# Tuning an antibody against a bacterial DUF1902 protein

The target is a bacterial protein containing DUF1902, a domain of unknown function. The binder is an antibody Fv, the paired heavy-chain and light-chain variable domains.

Target sequence: MRQVTVSAFWDDEANVWVAESDDVPGLVTEAESIEKLTQKLQVLIPELIGLAGGRHELADVHLRIERHLELAV

Starting antibody: VH: EVQLQQSGPELVKPGASVKISCKASGYTFTSKRTNWVKQSHGKSLEWIGDINRLYGDTSYNQKFKARATLTVDKSSSTAYMELRSLTSEDSAVYYCVKKIPDPETGLEPIVWGTGTTVTVSS VL: DIVMTQSPASLAVSLGQRATISCRASKSVAINGINVLHWYQQKPGQPPKLLIYLATRLASGVPVRFSGSGSGTDFTLNIHPVEEEDVATYYCQHTVKGPQTFGSGTKLEIK

Backbone model:
Amino acid sequence: MRQVTVSAFWDDEANVWVAESDDVPGLVTEAESIEKLTQKLQVLIPELIGLAGGRHELADVHLRIERHLELAV
Amino acid sequence: EVQLQQSGPELVKPGASVKISCKASGYTFTSKRTNWVKQSHGKSLEWIGDINRLYGDTSYNQKFKARATLTVDKSSSTAYMELRSLTSEDSAVYYCVKKIPDPETGLEPIVWGTGTTVTVSS
Amino acid sequence: DIVMTQSPASLAVSLGQRATISCRASKSVAINGINVLHWYQQKPGQPPKLLIYLATRLASGVPVRFSGSGSGTDFTLNIHPVEEEDVATYYCQHTVKGPQTFGSGTKLEIK
Repeated sequence: MRQVTVSAFWDDEANVWVAESDDVPGLVTEAESIEKLTQKLQVLIPELIGLAGGRHELADVHLRIERHLELAV
Repeated sequence: EVQLQQSGPELVKPGASVKISCKASGYTFTSKRTNWVKQSHGKSLEWIGDINRLYGDTSYNQKFKARATLTVDKSSSTAYMELRSLTSEDSAVYYCVKKIPDPETGLEPIVWGTGTTVTVSS
Repeated sequence: DIVMTQSPASLAVSLGQRATISCRASKSVAINGINVLHWYQQKPGQPPKLLIYLATRLASGVPVRFSGSGSGTDFTLNIHPVEEEDVATYYCQHTVKGPQTFGSGTKLEIK
């Protein structure tokens, strides 16, 4: 079972979530919502790591989400 | 088209410092890390280090660690590389390099900055 | 550190023929089956330009006569057919971990 961690962070200038992973080099993608980002990841990760090449290997994908908020208190 | 704009050429004396800037133009979102690369006199390429624009954490090639400092200015989305105690061996072109998502593929080609020529002379 | 050994240092090829450039890493540059090796073209006075990323993927706007192959430690850039505009220096690079090292370059000329 392959372990993959993907980090998603909010880009305040682009107003999108950006996803990257040290476990999946070449993955940098974006979406306006986490739901849409997850849909993209389900296509891109298998394509990058070759799961579609006739192999039936599962990947355990942990999506870590981080957003910095500035709040008046 | 996204372009990484770098500051202009520098002519400096031995022992001085230089600080080079790098900023994406055209689009504002890119990967979180900015890499820096030295190319001596059109020859071999050397990776200097990288910096995470979100948290400021850095990673350095040991060859440069004592003299190089990578920083970011979050308000301007500009990355900087400072190189101290310059010698003639530091005369080179310095590049910033980032992964920039291709909107058609969703994958990240690698884009190089315009380059900054540093000349160290007396 | 992962050492990138690139050969040949220079190569003269007739127009329309094949150029083959080799890059060998001292350690595997694969992460989860993804070969984190890139090929660049550089012409005098210009930054390096990405040709191939992740060993085999053609960068946008790069002609299909460029191709990359290999895995693990041994990689090849092929140019076929060679055209006059291909006169340049070619570099390989890994970005597996720091330091992200480069090959020493291959200068391609037309003979």

The site spans target strands bearing Phe9 and Glu20, a loop around Pro25, and a helical stretch including Leu44, Glu47 and Leu48. Numbering is sequential along each chain, without an antibody numbering scheme.

All structures and binding effects here are computed, not measured, and may be mistaken. Each round modifies the current lead, initially the starting antibody, and is compared with it.

## Round 1: Heavy-chain Tyr55, light-chain Ile34

Heavy-chain Tyr55→Arg changes a CDR-H2 residue that hydrogen-bonds to target Glu66. Light-chain Ile34→Met changes a CDR-L1 residue nestled against the target's hydrophobic Val24, Pro25, Leu48 and Ile49.

The modelled interaction gets weaker, and both swaps are dropped. The antibody cannot be placed reliably, so there are no new contacts to read, and either swap could be responsible.

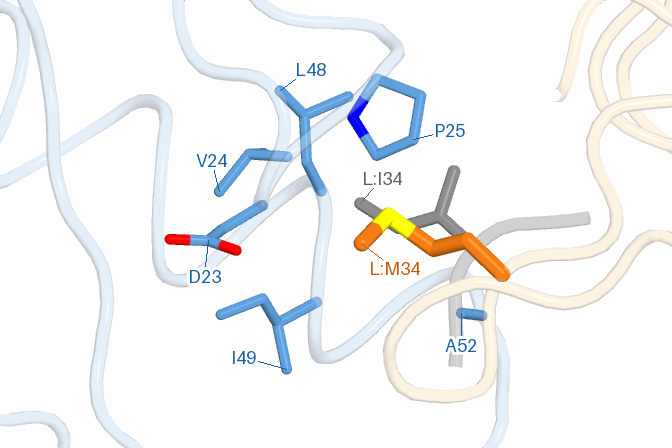
Light-chain Ile34→Met near target Val24, Pro25, Leu48 and Ile49, with the old side chain gray, the new one orange and target residues blue. Each close-up shows one of several predicted models, with close polar atoms joined by dashes; some don't hold up in repeat predictions, and the text doesn't count them.

## Round 2: Light-chain Ile34

Light-chain Ile34→Pro acts alone at the same hydrophobic patch.

Again the modelled interaction weakens, with no trustworthy placement, so isoleucine stays. Proline reaches less far and constrains the backbone, which may disturb the loop's fit.

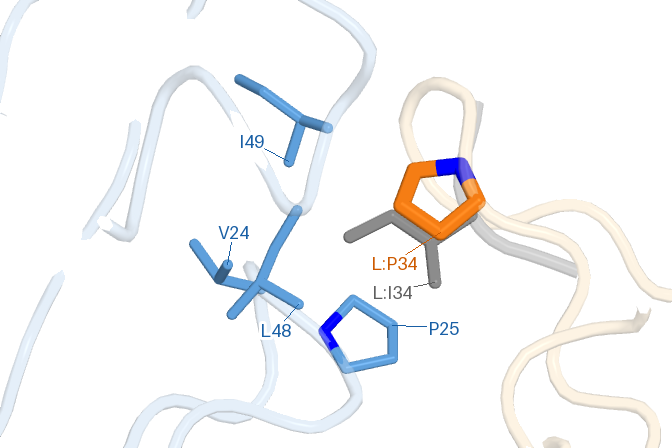
Light-chain Ile34→Pro beside target Val24, Pro25, Leu48 and Ile49.

## Round 3: Light-chain Gly33

Light-chain Gly33→Glu adds a negative charge where CDR-L1 only grazes target Arg2.

The modelled interaction holds about steady, and the swap is not kept. Glutamate does form a salt bridge with target Arg2, but pairing charges that water already solvates well may bring little net benefit.

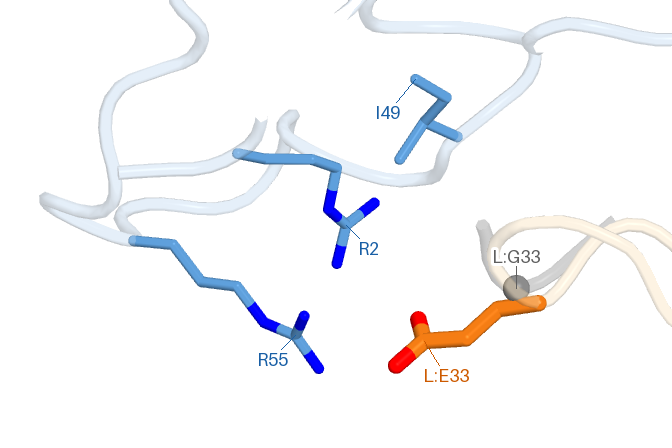
Light-chain Gly33→Glu with target Arg2, Ile49 and Arg55.

## Round 4: Heavy-chain Ser31 and Glu108, light-chain Asn32

The swaps are heavy-chain Ser31→His, heavy-chain Glu108→Gly and light-chain Asn32→Lys. Ser31 touches target Val28, as does Glu108, which also hydrogen-bonds to target Gly26. Asn32 hydrogen-bonds to target Arg2 and Asp23.

Together they weaken the modelled interaction and are discarded. The binding arrangement becomes uncertain, and no single swap can be blamed.

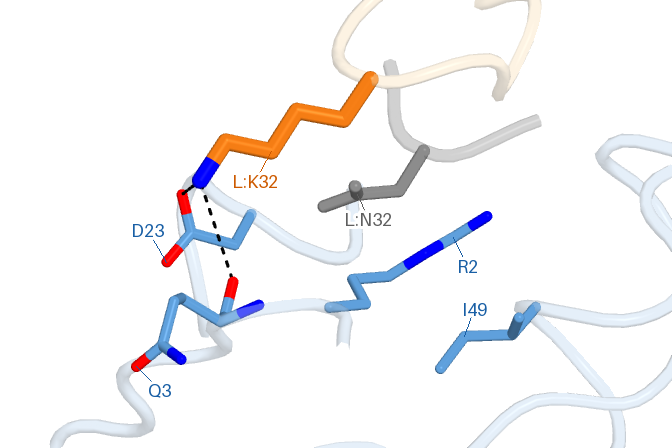
Light-chain Asn32→Lys near target Arg2, Gln3 and Asp23.

## Round 5: Heavy-chain Thr105 and Leu107

Heavy-chain Thr105→Trp and Leu107→Tyr enlarge CDR-H3 residues facing the helix. Thr105 brushes target Leu44, while Leu107 rests against target Leu48.

Little changes in the modelled interaction, so the current lead stands. Tryptophan still only brushes target Leu44. Tyrosine keeps the leucine's contact and hydrogen-bonds to target Glu47, but heavy-chain Glu108 loses its hydrogen bonds to target Gly26. Gains and losses may cancel.

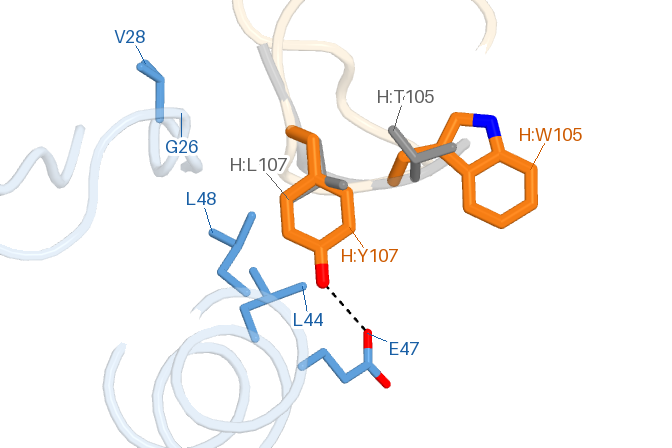
Heavy-chain Leu107→Tyr and Thr105→Trp near target Leu44, Glu47 and Leu48.

## Round 6: Heavy-chain Thr30, light-chain Thr95

Heavy-chain Thr30→Ser trims a CDR-H1 residue that skims target Phe9 and Asp11. Light-chain Thr95→Ala trims a CDR-L3 residue with no consistent target contact.

The modelled interaction gets stronger, and both swaps enter the current lead. Serine remains peripheral and alanine makes no steady contact. Elsewhere, heavy-chain Leu107 reaches target Leu44, while heavy-chain Glu108 loosens its hold on target Gly26. These contacts do not clearly explain the gain.

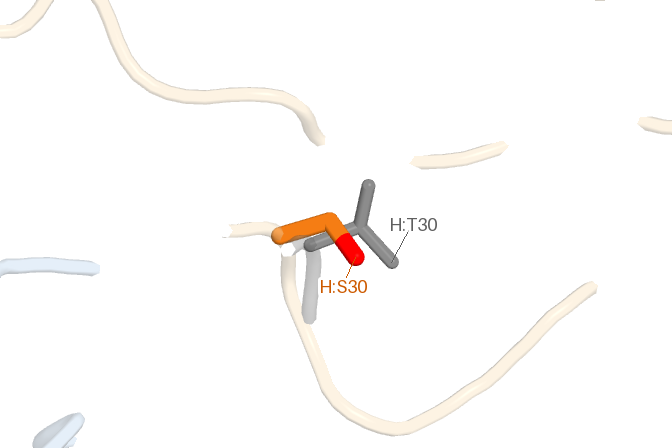
Heavy-chain Thr30→Ser, with no target residue close enough to be drawn.

## Round 7: Heavy-chain Gly106

Heavy-chain Gly106→Asn adds a polar side chain where CDR-H3 lightly touches target Val28 and Thr29.

The modelled interaction is essentially unchanged, and glycine stays. Asparagine hydrogen-bonds to target Thr29 and Lys40 and meets target Leu44, but heavy-chain Leu107 loses that same leucine, perhaps offsetting the benefit.

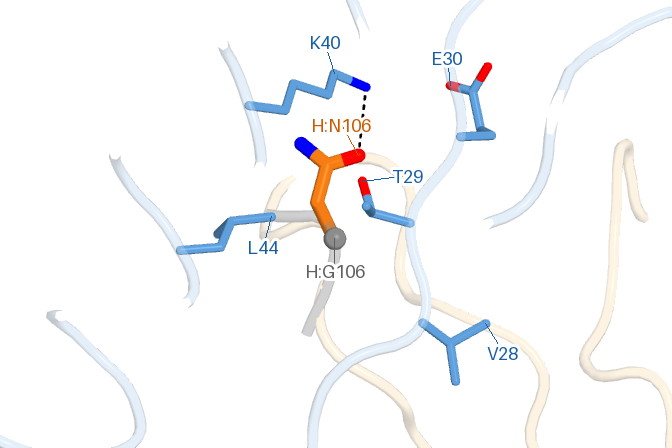
Heavy-chain Gly106→Asn beside target Thr29, Lys40 and Leu44.

## Round 8: Light-chain Asn32

Light-chain Asn32→Gln lengthens the side chain that hydrogen-bonds to the backbone of target Asp23. This residue's own backbone bonds to target Arg2.

The result is a weaker modelled interaction, so asparagine remains. Glutamine preserves the bond to target Arg2, but its amide switches to the backbone of target Gln3. Asparagine's shorter reach seems better matched to the target loop.

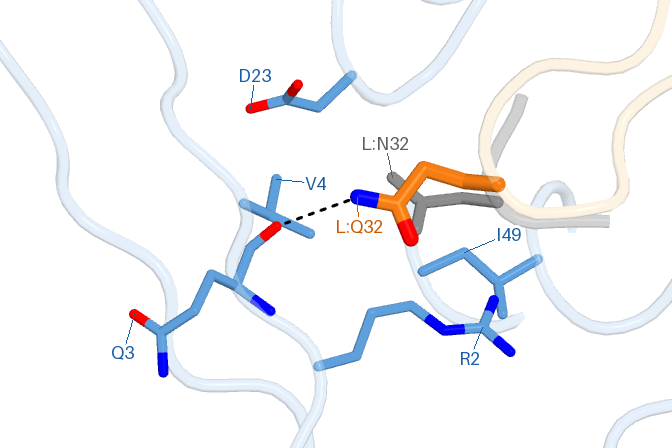
Light-chain Asn32→Gln with target Arg2, Gln3 and Asp23.

## Round 9: Light-chain Val36

Light-chain Val36→Asn puts a polar group in place of a hydrophobic one lying against target Pro25.

The modelled interaction stays about level, and the swap is left behind. Asparagine touches the same proline, suggesting that a similar size is enough here.

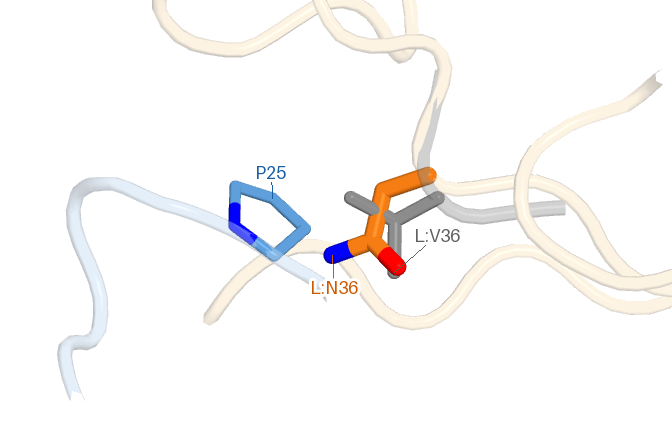
Light-chain Val36→Asn next to target Pro25.

## Round 10: Heavy-chain Tyr55 and Leu107, light-chain Ile34

This round combines heavy-chain Tyr55→Phe, heavy-chain Leu107→Pro and light-chain Ile34→Leu. Tyr55 leans on target Glu66, Leu107 covers target Leu44 and Leu48, and Ile34 occupies the patch around target Pro25.

The modelled interaction gets weaker, and none is kept. Phenylalanine adds contacts with target Phe9 and His68, leucine retains isoleucine's partners, and proline loses target Leu44. Reduced helix coverage or a stiffer CDR-H3 could be the cost, though the swaps cannot be separated.

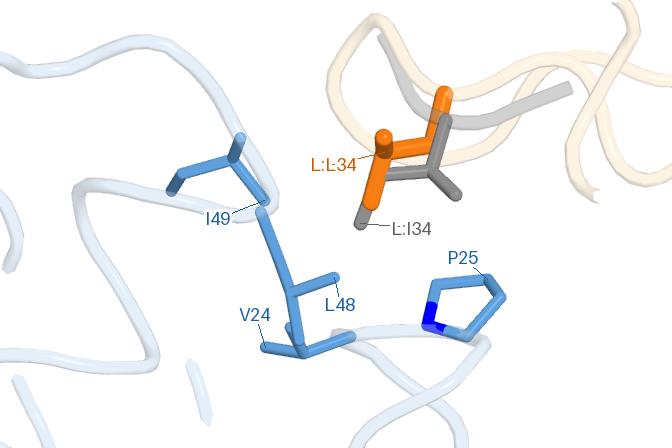
Light-chain Ile34→Leu among target Val24, Pro25, Leu48 and Ile49.

## Round 11: Light-chain Leu54 and Arg57

In CDR-L2, light-chain Leu54→Gly removes a side chain touching target Pro25. Light-chain Arg57→Phe replaces one that forms a salt bridge with target Glu47.

The modelled interaction becomes much weaker, so both are rejected. Glycine makes no steady contact, and phenylalanine meets target Leu51 but cannot pair with a charge. Heavy-chain Leu107 also loses target Leu44. Giving up packing and the salt bridge together probably accounts for the drop.

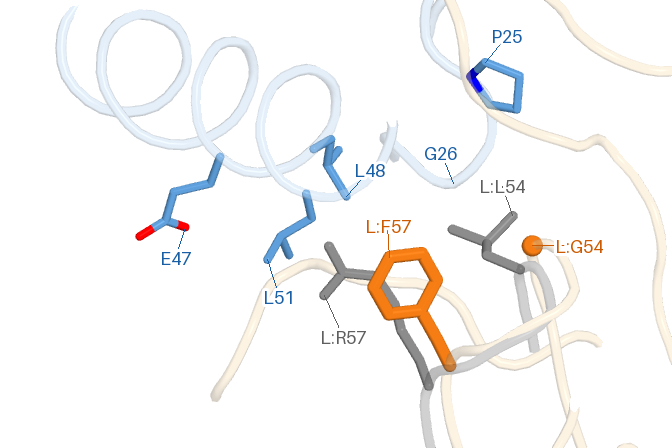
Light-chain Arg57→Phe and Leu54→Gly near target Pro25, Glu47 and Leu51.

## Round 12: Light-chain Leu54

Light-chain Leu54→Trp places a large ring system where leucine meets target Pro25.

This weakens the modelled interaction, and leucine is retained. Tryptophan lies against target Gly26 and Leu48 instead. Light-chain Arg57 loses its salt bridge and heavy-chain Leu107 loses target Leu44, so the bulk may be displacing neighbouring contacts with the helix.

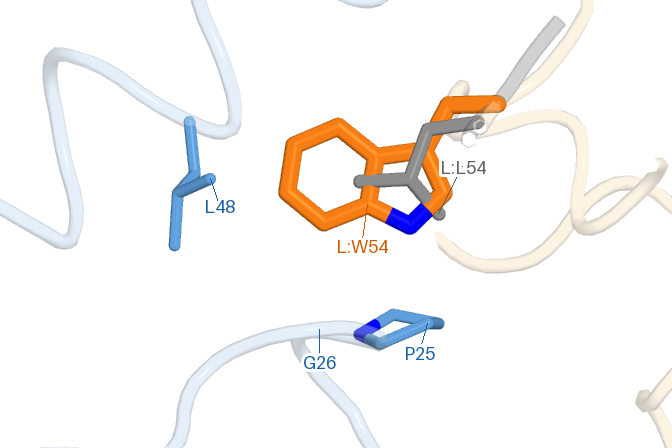
Light-chain Leu54→Trp with target Pro25, Gly26 and Leu48.

## Round 13: Heavy-chain Phe29

Heavy-chain Phe29→Ala removes a CDR-H1 ring that lies across target Val16, Val18, Thr29 and Glu30.

The modelled interaction grows stronger, and alanine joins the current lead. It only grazes the target, but other heavy-chain residues engage. Lys23 forms a salt bridge with target Glu13, Tyr27 rests against that glutamate, and the Ser30 backbone hydrogen-bonds to target Asp11. The ring may have been holding these neighbours away.

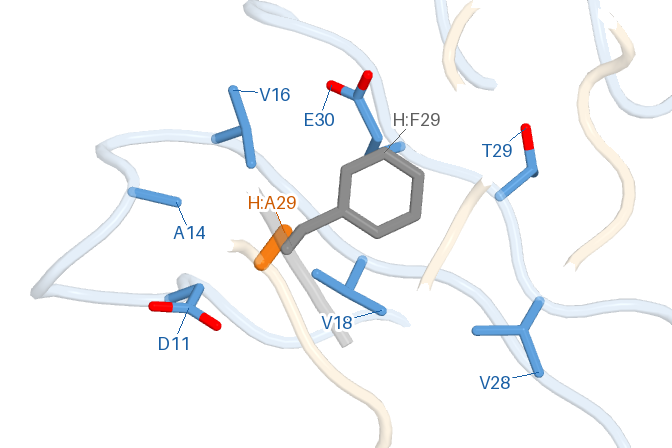
Heavy-chain Phe29→Ala near target Asp11, Val16, Val18 and Glu30.

## Round 14: Heavy-chain Gly106 and Glu108, light-chain Ile31

Heavy-chain Gly106→Asn returns alongside heavy-chain Glu108→Met and light-chain Ile31→Leu. In the current lead, Gly106 makes a backbone hydrogen bond to target Thr29, Glu108 touches target Val28, and Ile31 contacts target Asp23 and Pro25.

A stronger modelled interaction follows, and all three carry forward. Asparagine keeps the backbone bond, hydrogen-bonds to target Lys40 and reaches target Leu44. Methionine covers target Gly26 and Val28, a nonpolar spot that plausibly suits it better than glutamate. The new leucine retains only target Pro25, which light-chain Leu54 stops touching. Heavy-chain Ser31 gains a hydrogen bond to target Glu20.

Asparagine alone made little difference in round 7, on an earlier lead, so the credit belongs to the combination.

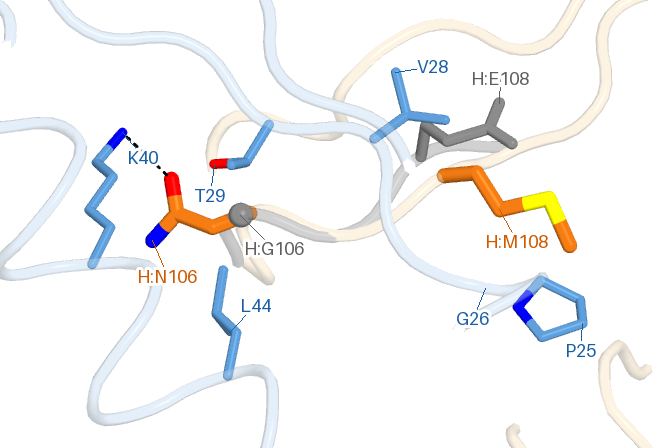
Heavy-chain Gly106→Asn and Glu108→Met near target Gly26, Val28, Thr29, Lys40 and Leu44.

## Round 15: Heavy-chain Ala29

Heavy-chain Ala29→Val adds a branched side chain where alanine now sits against target Glu30.

The modelled interaction gets far weaker, so alanine stays. Valine adds contact with target Val16, but hydrogen bonds vanish between heavy-chain Ser31 and target Glu20, and between the heavy-chain Asn106 backbone and target Thr29. As with phenylalanine, extra bulk here seems to compromise the surrounding fit.

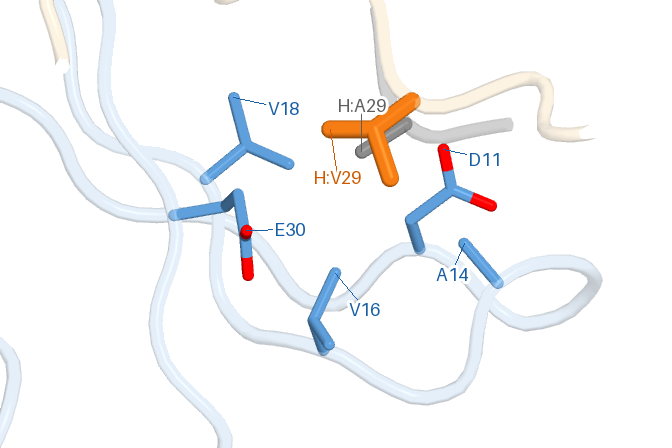
Heavy-chain Ala29→Val beside target Val16, Val18 and Glu30.

## The resulting design

The best design comes from round 14. It carries heavy-chain Phe29→Ala, Thr30→Ser, Gly106→Asn and Glu108→Met, plus light-chain Ile31→Leu and Thr95→Ala. Its modelled interaction is far stronger than the starting antibody's, and its interface is confidently predicted.

Final antibody: VH: EVQLQQSGPELVKPGASVKISCKASGYTASSKRTNWVKQSHGKSLEWIGDINRLYGDTSYNQKFKARATLTVDKSSSTAYMELRSLTSEDSAVYYCVKKIPDPETNLMPIVWGTGTTVTVSS VL: DIVMTQSPASLAVSLGQRATISCRASKSVALNGINVLHWYQQKPGQPPKLLIYLATRLASGVPVRFSGSGSGTDFTLNIHPVEEEDVATYYCQHAVKGPQTFGSGTKLEIK

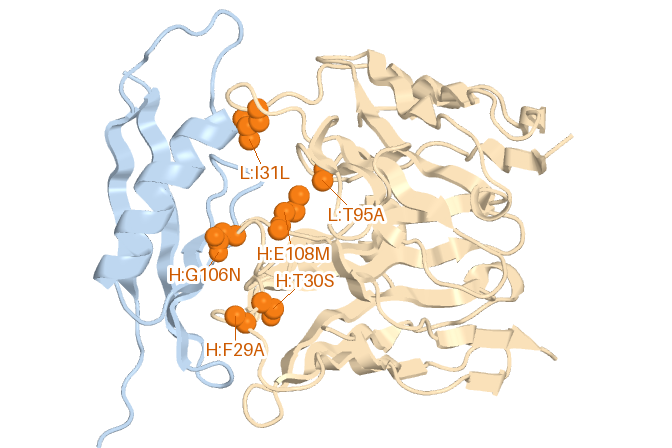
The whole final complex, with the target pale blue, the antibody pale orange and side chains that differ from the start as orange spheres.

## What this target wants

The predictions favor moderately sized hydrophobic side chains across the target's Pro25 loop and adjoining helix: light-chain Ile34 and Leu54, with heavy-chain Leu107 and, as part of a combination, Met108.

Around that core, they favor polar groups with suitable reach. Light-chain Asn32 meets the backbone of target Asp23, light-chain Arg57 pairs with target Glu47, and heavy-chain Asn106 bridges target Thr29 and Lys40. On the strand side, heavy-chain Lys32, Arg53 and Leu54 surround target Phe9, although they were never varied.

Heavy-chain position 29 does best as a small alanine. The predictions argue against valine or phenylalanine there, and against proline at light-chain 34, glutamine at light-chain 32 and tryptophan at light-chain 54. An added contact is not enough by itself, so judge each swap by what its neighbours gain or lose too.